# Mutating a nanobody against barrier-to-autointegration factor-like protein

The target is barrier-to-autointegration factor-like protein: MEFRGSVTNEFSKGKEYYEAETMTNTSQKHKNFVGEPMKEKSVKELAGIGIVLGGRLEEKGFLKAKDVLGQFLLLKQDRDSFKNWLHQVCFARNKQSEDCYRCLREWCDSFI

The starting binder is a nanobody of 112 residues: EVQLVESGGGLVQAGGSLRLSCVASGITISSDILAWYRQPPGNERDWVATITSGGTAYADSVKGRFTVSRDNAKNTLYLQMNSLEPEDTATYYCWDAINVIWGQGTLVTVSS

Predicted structure:
């Protein structure tokens, strides 16, 4: 979600609050994830991947963050290829897939 | 303790073949993300190949000539290198994503 036009009442304010809360939660997940080897962490610990997307990933056999990392590496860490794959496998939207990409990219920069 | 130990390097003529091995201990490779990297003399480390439970991927420079595989019973990762060229001369390393561990490397020298 690239643009936030808030032009209306309580509904728009509620959406802005949800997005702010989501960004704060994703920022914390990002920091937690990139600071150490991922080991056997759940796919839901990846930034941008919450309960819904995580459940869809798990249904496709991607149970752990390492499984998503594996696919990221098979796609040669290419941003657009990875974001497209994440959309196809779990219907991630642009912001969710961008957050996940940046999380994995920074992890790889730190540990490869 | 977790260890990766490469072997199988040596001197080979251009057009020849070598099979590198990476024996893992302290981890089970069957569900791991593993990769081969190489460092040509005087240059940075380059990605070669990745293997996951979901498949394999190769750098363009080695695709069609190199094959990554694993033998879960022997807890060993392999790199079969065919049609070797002088440009393939490098120290080859295996890497484990889960524990962020590198092997010590094995030298491959391809002479013309």
């Amino acid at each position: 979600m690239e643009f936030r036009g808030s032009v209306t009442n309580e509904f728009s304010k509620g959406k802005e609050y949800y997005e702010a809360e989501t960004m704060t939660n994703t920022s914390q997940k990002h920091k937690n994830f990139v600071g150490e080897p991922m080991k056997e962490k759940s796919v839901k610990e990846l930034a941008g991947i919450g309960i819904v997307l995580g459940g869809r990933l798990e249904e496709k056999g991607f149970l752990k963050a390492k499984d998503v990392l594996g696919q990221f590496l098979l796609l040669k860490q290419d941003r657009d290829s990875f974001k497209n794959w994440l959309h196809q496998v779990c219907f991630a939207r642009n912001k969710q897939s961008e957050d996940c990409y940046r999380c994995l990219r920074e992890w790889c920069d730190s540990f490869i | 303790e977790v260890q990766l130990v490469e072997s199988g390097g040596g001197l080979v003529q251009a057009g020849g073949s070598l099979r590198l091995s990476c024996v893992a201990s302290g981890i089970t490779i069957s569900s791991d993300i593993l990769a081969w990297y190489r460092q040509p003399p005087g240059n940075e480390r380059d990605w070669v190949a990745t293997i996951t439970s979901g498949g394999t991927a190769y750098a363009d420079s080695v695709k069609g000539r190199f094959t990554v595989s694993r033998d879960n019973a022997k807890n060993t990762l392999y790199l079969q290198m065919n049609s070797l060229e002088p440009e393939d001369t490098a120290t080859y390393y295996c890497w484990d994503a889960i524990n962020v561990i590198w092997g010590q490397g094995t030298l491959v020298t391809v002479s013309s």

The site on the target combines a helical stretch from Lys66 to Leu74, helical Trp107 and Phe111, and loop residues including Pro37, Lys39, Lys76 and Ile112. The binder's CDR1 and CDR2 loops lie against the first stretch, while CDR3 reaches Pro37, Lys39, Lys66 and the target's C-terminal end. Its framework also touches target Lys76 and Ile112.

Numbering runs sequentially along each chain, without an antibody scheme. Every structure and outcome here is computed by a prediction model rather than measured. Each step mutates the template, meaning the best design so far.

## Step 1: T52F

True or false: T52F strengthens binding. False; predicted binding gets far weaker.

Thr52, in the binder's CDR2, rests against target Gly70 and Leu74. With phenylalanine there, no reliable complex is predicted. The ring is probably too bulky for a position so close to the helix.

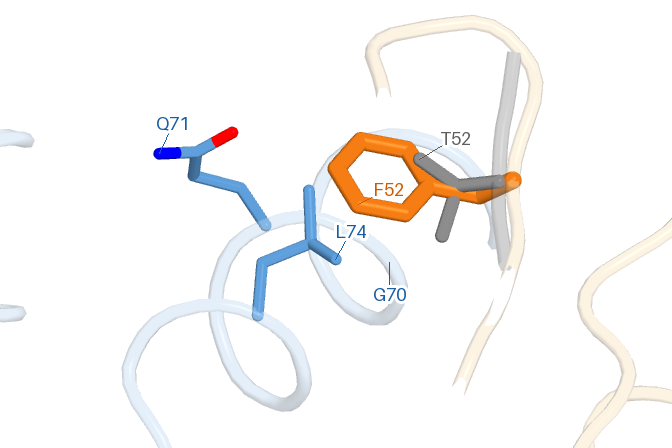
T52F laid onto the template's pose near target Gly70, Gln71 and Leu74, with the old side chain gray, the new one orange and target residues blue. Here and below, any dashes link polar atoms that lie close in one sampled model; a bond that most other predictions lack is treated as absent in the text.

## Step 2: G55K

What happens to binding when the binder carries G55K? It is predicted to deteriorate sharply.

Gly55 in CDR2 only grazes target Leu74, and the lysine variant cannot be placed with confidence. So slight a contact does not explain the loss, though the loop may need glycine's backbone freedom.

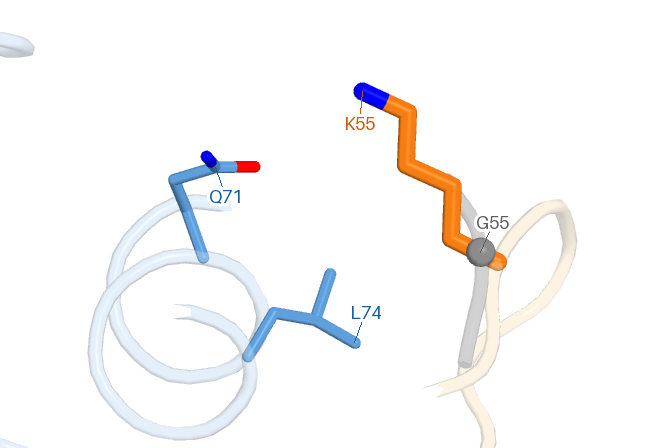
G55K beside target Gln71 and Leu74.

## Step 3: N99K

Would you expect N99K to destabilise the complex? Yes, the modelled complex is greatly destabilised.

Asn99 in CDR3 hydrogen-bonds to target Lys39. The variant has no dependable pose, plausibly because a hydrogen-bond acceptor gives way to a positive charge facing another.

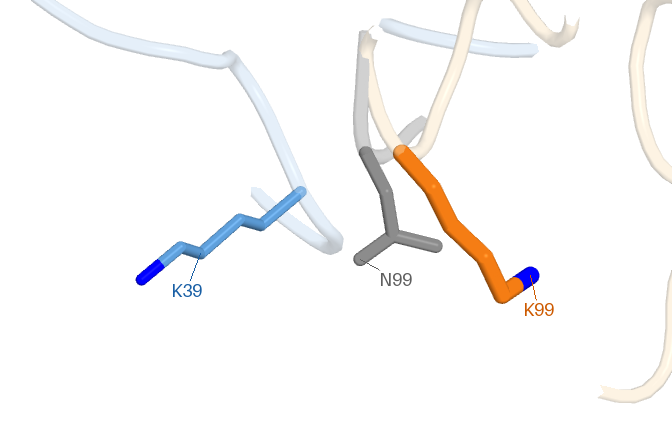
N99K beside target Lys39.

## Step 4: I33R

What's the predicted effect of I33R on binding? Negative, and strongly so.

Ile33 in CDR1 packs against target Lys66 and Gly70. Arginine leaves the binding mode uncertain. Glycine lets a partner come close to the helix backbone, where a long, charged side chain may find neither room nor enough water.

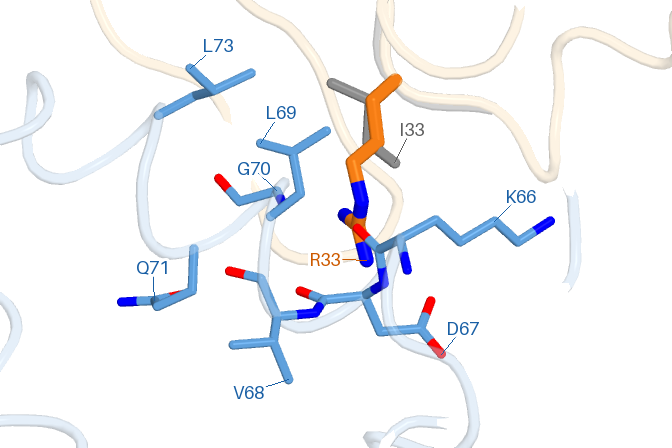
I33R laid onto the template's pose, along target Lys66 to Gln71 and Leu73.

## Step 5: I33W and N99R

Pick the word for binding with I33W and N99R: stronger or weaker? Much weaker, in the prediction.

In the template, binder Ile33 meets target Lys66 and Gly70, and binder Asn99 bonds to target Lys39. The variant yields no trustworthy arrangement. Tryptophan may crowd the helix and arginine may repel Lys39, but their effects cannot be separated.

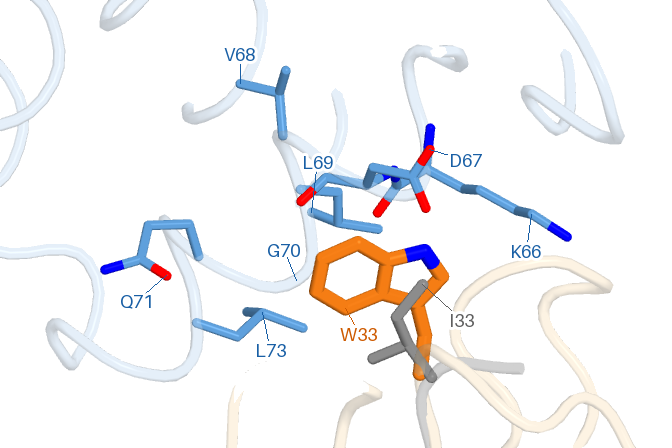
I33W laid onto the template's pose, along target Lys66 to Gln71 and Leu73.

## Step 6: I98A

Judge the I98A variant: does binding drop? No, predicted binding climbs, and I98A enters the template.

Ile98 in CDR3 lies against target Lys39 and Lys66. Alanine keeps both contacts and adds a backbone-to-backbone hydrogen bond with Lys39, suggesting that a smaller side chain lets the loop settle closer. Binder Asp32 gains a salt bridge to target Lys66, although it also nears the like charge of target Glu40. Binder Asn99 loses its bond to Lys39.

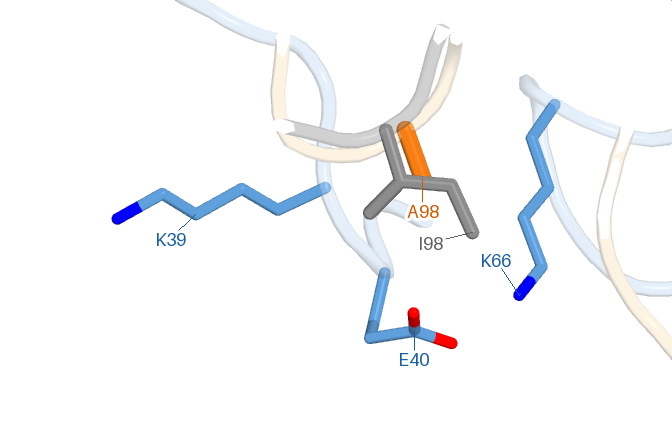
I98A among target Lys39, Glu40 and Lys66.

## Step 7: I33Q

True or false: I33Q strengthens binding. False; computed binding gets much weaker.

Binder Gln33 touches target Lys66 and Gly70 just as isoleucine does, so the contacts alone do not explain the result. One possibility is the cost of burying an amide without a hydrogen-bond partner.

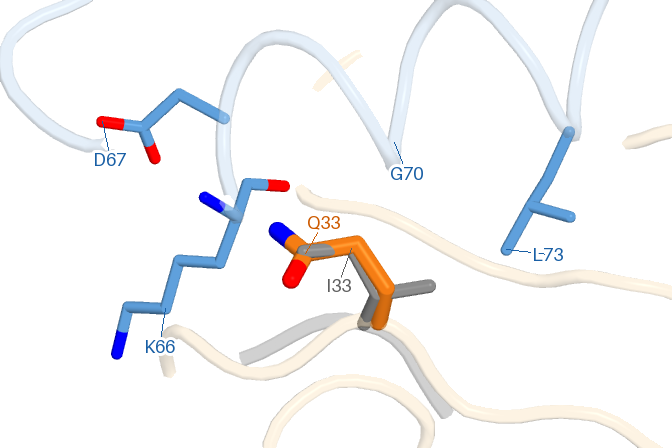
I33Q against target Lys66, Asp67, Gly70 and Leu73.

## Step 8: A57Y

What happens to binding when the binder carries A57Y? It is expected to deteriorate severely.

Ala57 in CDR2 sits against target Leu74. With tyrosine, the prediction settles on no convincing complex. A long, rigid aromatic side chain may not fit this patch.

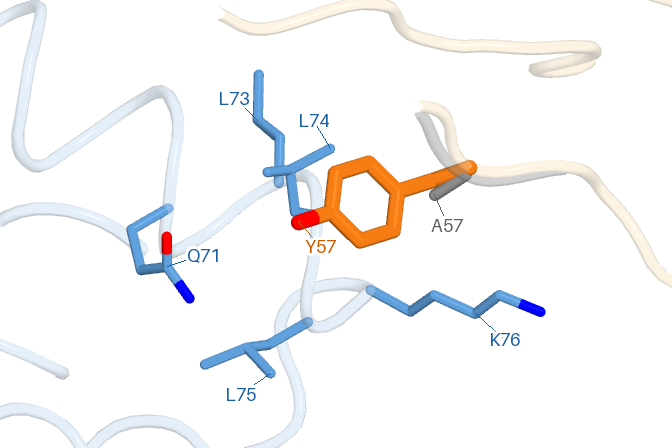
A57Y laid onto the template's pose near target Gln71 and Leu73 to Lys76.

## Step 9: T52I and N99I

Would you expect T52I with N99I to destabilise the complex? Yes, a large destabilisation is predicted.

Binder Thr52 contacts target Gly70 and Leu74, while binder Asn99 now only brushes target Pro37 and Lys39. The variant's placement is unreliable. Crowding at position 52 would agree with the phenylalanine result, but either mutation could be responsible.

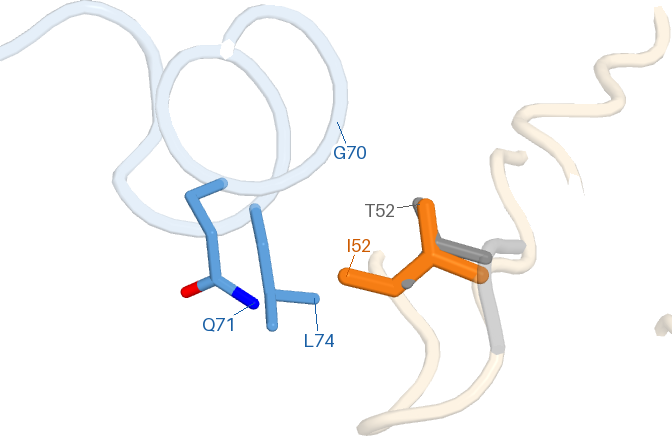
T52I beside target Gly70, Gln71 and Leu74.

## Step 10: I33P

What's the predicted effect of I33P on binding? Positive, so I33P joins I98A in the template.

Proline preserves isoleucine's packing against target Lys66 and Gly70, and binder Ser31 gains a hydrogen bond to Lys66. Unlike arginine, tryptophan or glutamine, proline is both compact and nonpolar. It also restricts the backbone, which may hold CDR1 in a shape that suits the helix.

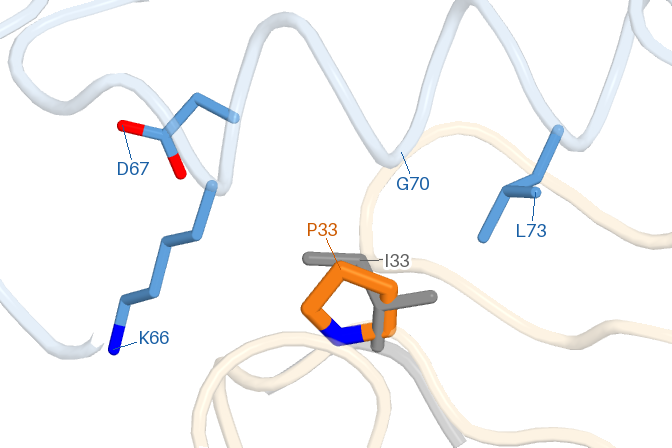
I33P against target Lys66, Asp67, Gly70 and Leu73.

## Step 11: P33H and G54E

Pick the word for binding with P33H and G54E: stronger or weaker? Far weaker, as modelled.

Binder Pro33 lies on target Lys66 and Gly70, and Gly54 in CDR2 hardly reaches target Leu74. No clear pose emerges once both change. Histidine adds polar bulk and glutamate removes a flexible glycine, and either might do the damage.

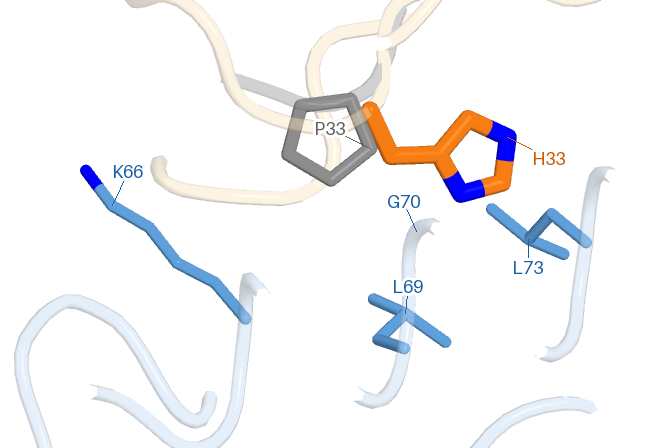
P33H laid onto the template's pose near target Lys66, Leu69, Gly70 and Leu73.

## Step 12: S31N

Judge the S31N variant: does binding drop? No, predicted binding holds about steady, and the template keeps serine.

Ser31 in CDR1 hydrogen-bonds to target Lys66, whereas asparagine makes only glancing contact. That bond apparently contributes little.

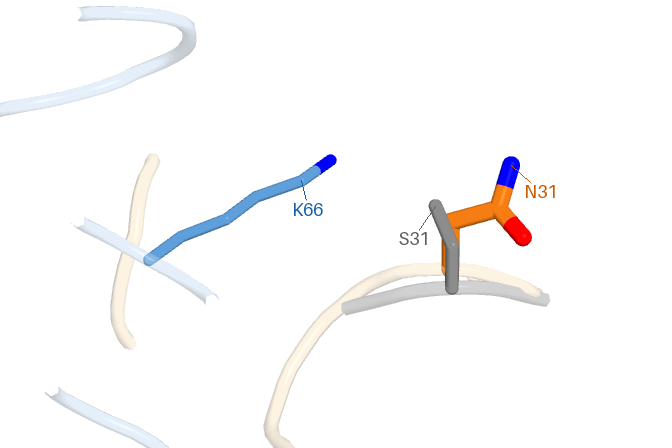
S31N beside target Lys66.

## Step 13: A57L and N99Y

True or false: A57L with N99Y strengthens binding. True, predicted binding improves, and both mutations enter the template.

Binder Leu57 keeps alanine's contact with target Leu74 and extends to Lys76, perhaps fitting where the longer, stiffer tyrosine could not. Where Asn99 skimmed target Pro37 and Lys39, binder Tyr99 packs against Lys39 and Glu40 and hydrogen-bonds to Glu40. Its ring can cover the carbon stems of these charged residues without adding a charge.

Elsewhere, binder Asp32 gains packing with target Lys66, and binder Pro33 with target Leu69. Binder Ser31 loses its hydrogen bond, and framework Tyr37 and Trp47 lose their packing against target Ile112 and Lys76, respectively. Neither mutation can be credited alone.

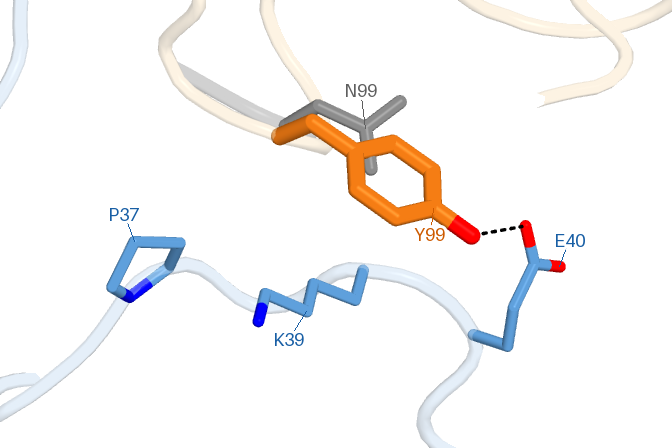
N99Y beside target Pro37, Lys39 and Glu40.

## Step 14: S31R

What happens to binding when the binder carries S31R? It is predicted to stay roughly level, so the template is unchanged.

Binder Ser31 now scarcely meets target Lys66 and Asp67. Arginine forms a salt bridge with Asp67 and a hydrogen bond to the backbone of target Gly61. The cost of ordering and desolvating a flexible side chain may cancel these gains.

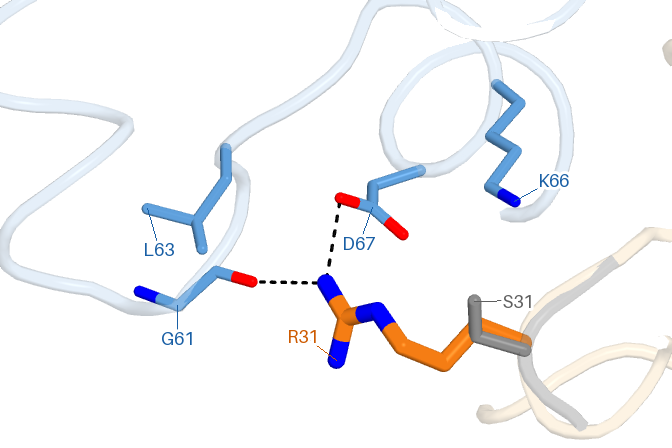
S31R among target Gly61, Leu63, Lys66 and Asp67.

## Step 15: L57P and A98R

Would you expect L57P with A98R to destabilise the complex? Yes, the computed complex is far less stable.

Binder Leu57 contacts target Leu74 and Lys76. Binder Ala98 nestles against target Lys39 and Lys66, with backbone hydrogen bonds to Met38 and Lys39. The variant has no credible pose. Proline could distort CDR2, and arginine would bring bulk and positive charge beside the lysines, so the cause remains open.

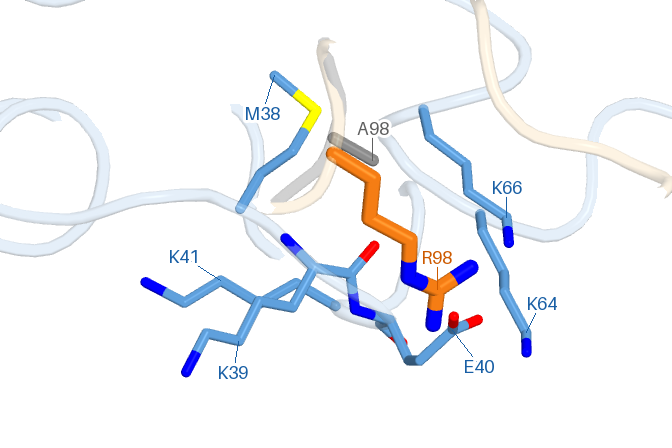
A98R laid onto the template's pose near target Met38 to Lys41, Lys64 and Lys66.

## Step 16: T52R

What's the predicted effect of T52R on binding? Negative, by a wide margin.

Binder Thr52 now rests on target Gly70. Arginine packs against Gly70, Gln71 and Leu74 and hydrogen-bonds to Gln71 and the Gly70 backbone. However, the pose shifts, and binder Asp32 loses its packing against target Lys66. The added contacts seem to come at the expense of the overall fit.

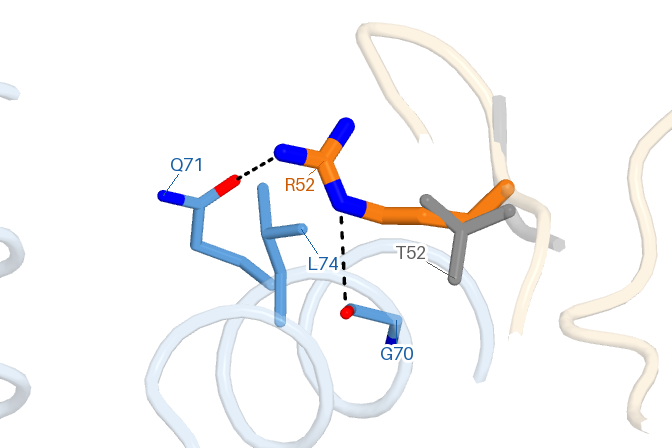
T52R beside target Gly70, Gln71 and Leu74.

## What this target wants from a binder

The best design carries I33P, A57L, I98A and N99Y: EVQLVESGGGLVQAGGSLRLSCVASGITISSDPLAWYRQPPGNERDWVATITSGGTLYADSVKGRFTVSRDNAKNTLYLQMNSLEPEDTATYYCWDAAYVIWGQGTLVTVSS

Its interface is modelled with confidence, and its predicted binding is far better than that of the starting design.

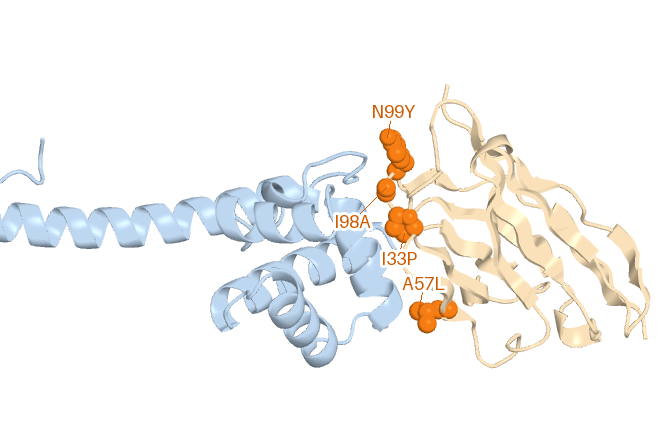
The final complex, with the target pale blue, the binder pale orange and the side chains changed by I33P, A57L, I98A and N99Y as orange spheres.

Against the target helix around Gly70, the predictions favor compact binder residues: proline at 33 and threonine at 52. Binder Asp32 supplies a negative charge for target Lys66. In CDR3, they favor a small alanine at 98, whose backbone pairs with target Met38 and Lys39.

Binder Leu57 and Tyr99 are favored as a pair, placing an aliphatic side chain on target Leu74 and Lys76 and a hydrogen-bonding aromatic by Lys39 and Glu40. Binder Trp95 and Val100, never mutated, provide hydrophobic contact, the first with target Ile112 and the second with Pro37, Trp107 and Phe111.

The predictions disfavor bulky or polar replacements at binder position 33, larger residues at 52, tyrosine at 57 and positive charge near target Lys39. They also suggest keeping binder Gly54 and Gly55. Position 31 tolerates asparagine or arginine without benefit, so an extra polar contact is not by itself a reason to keep a mutation.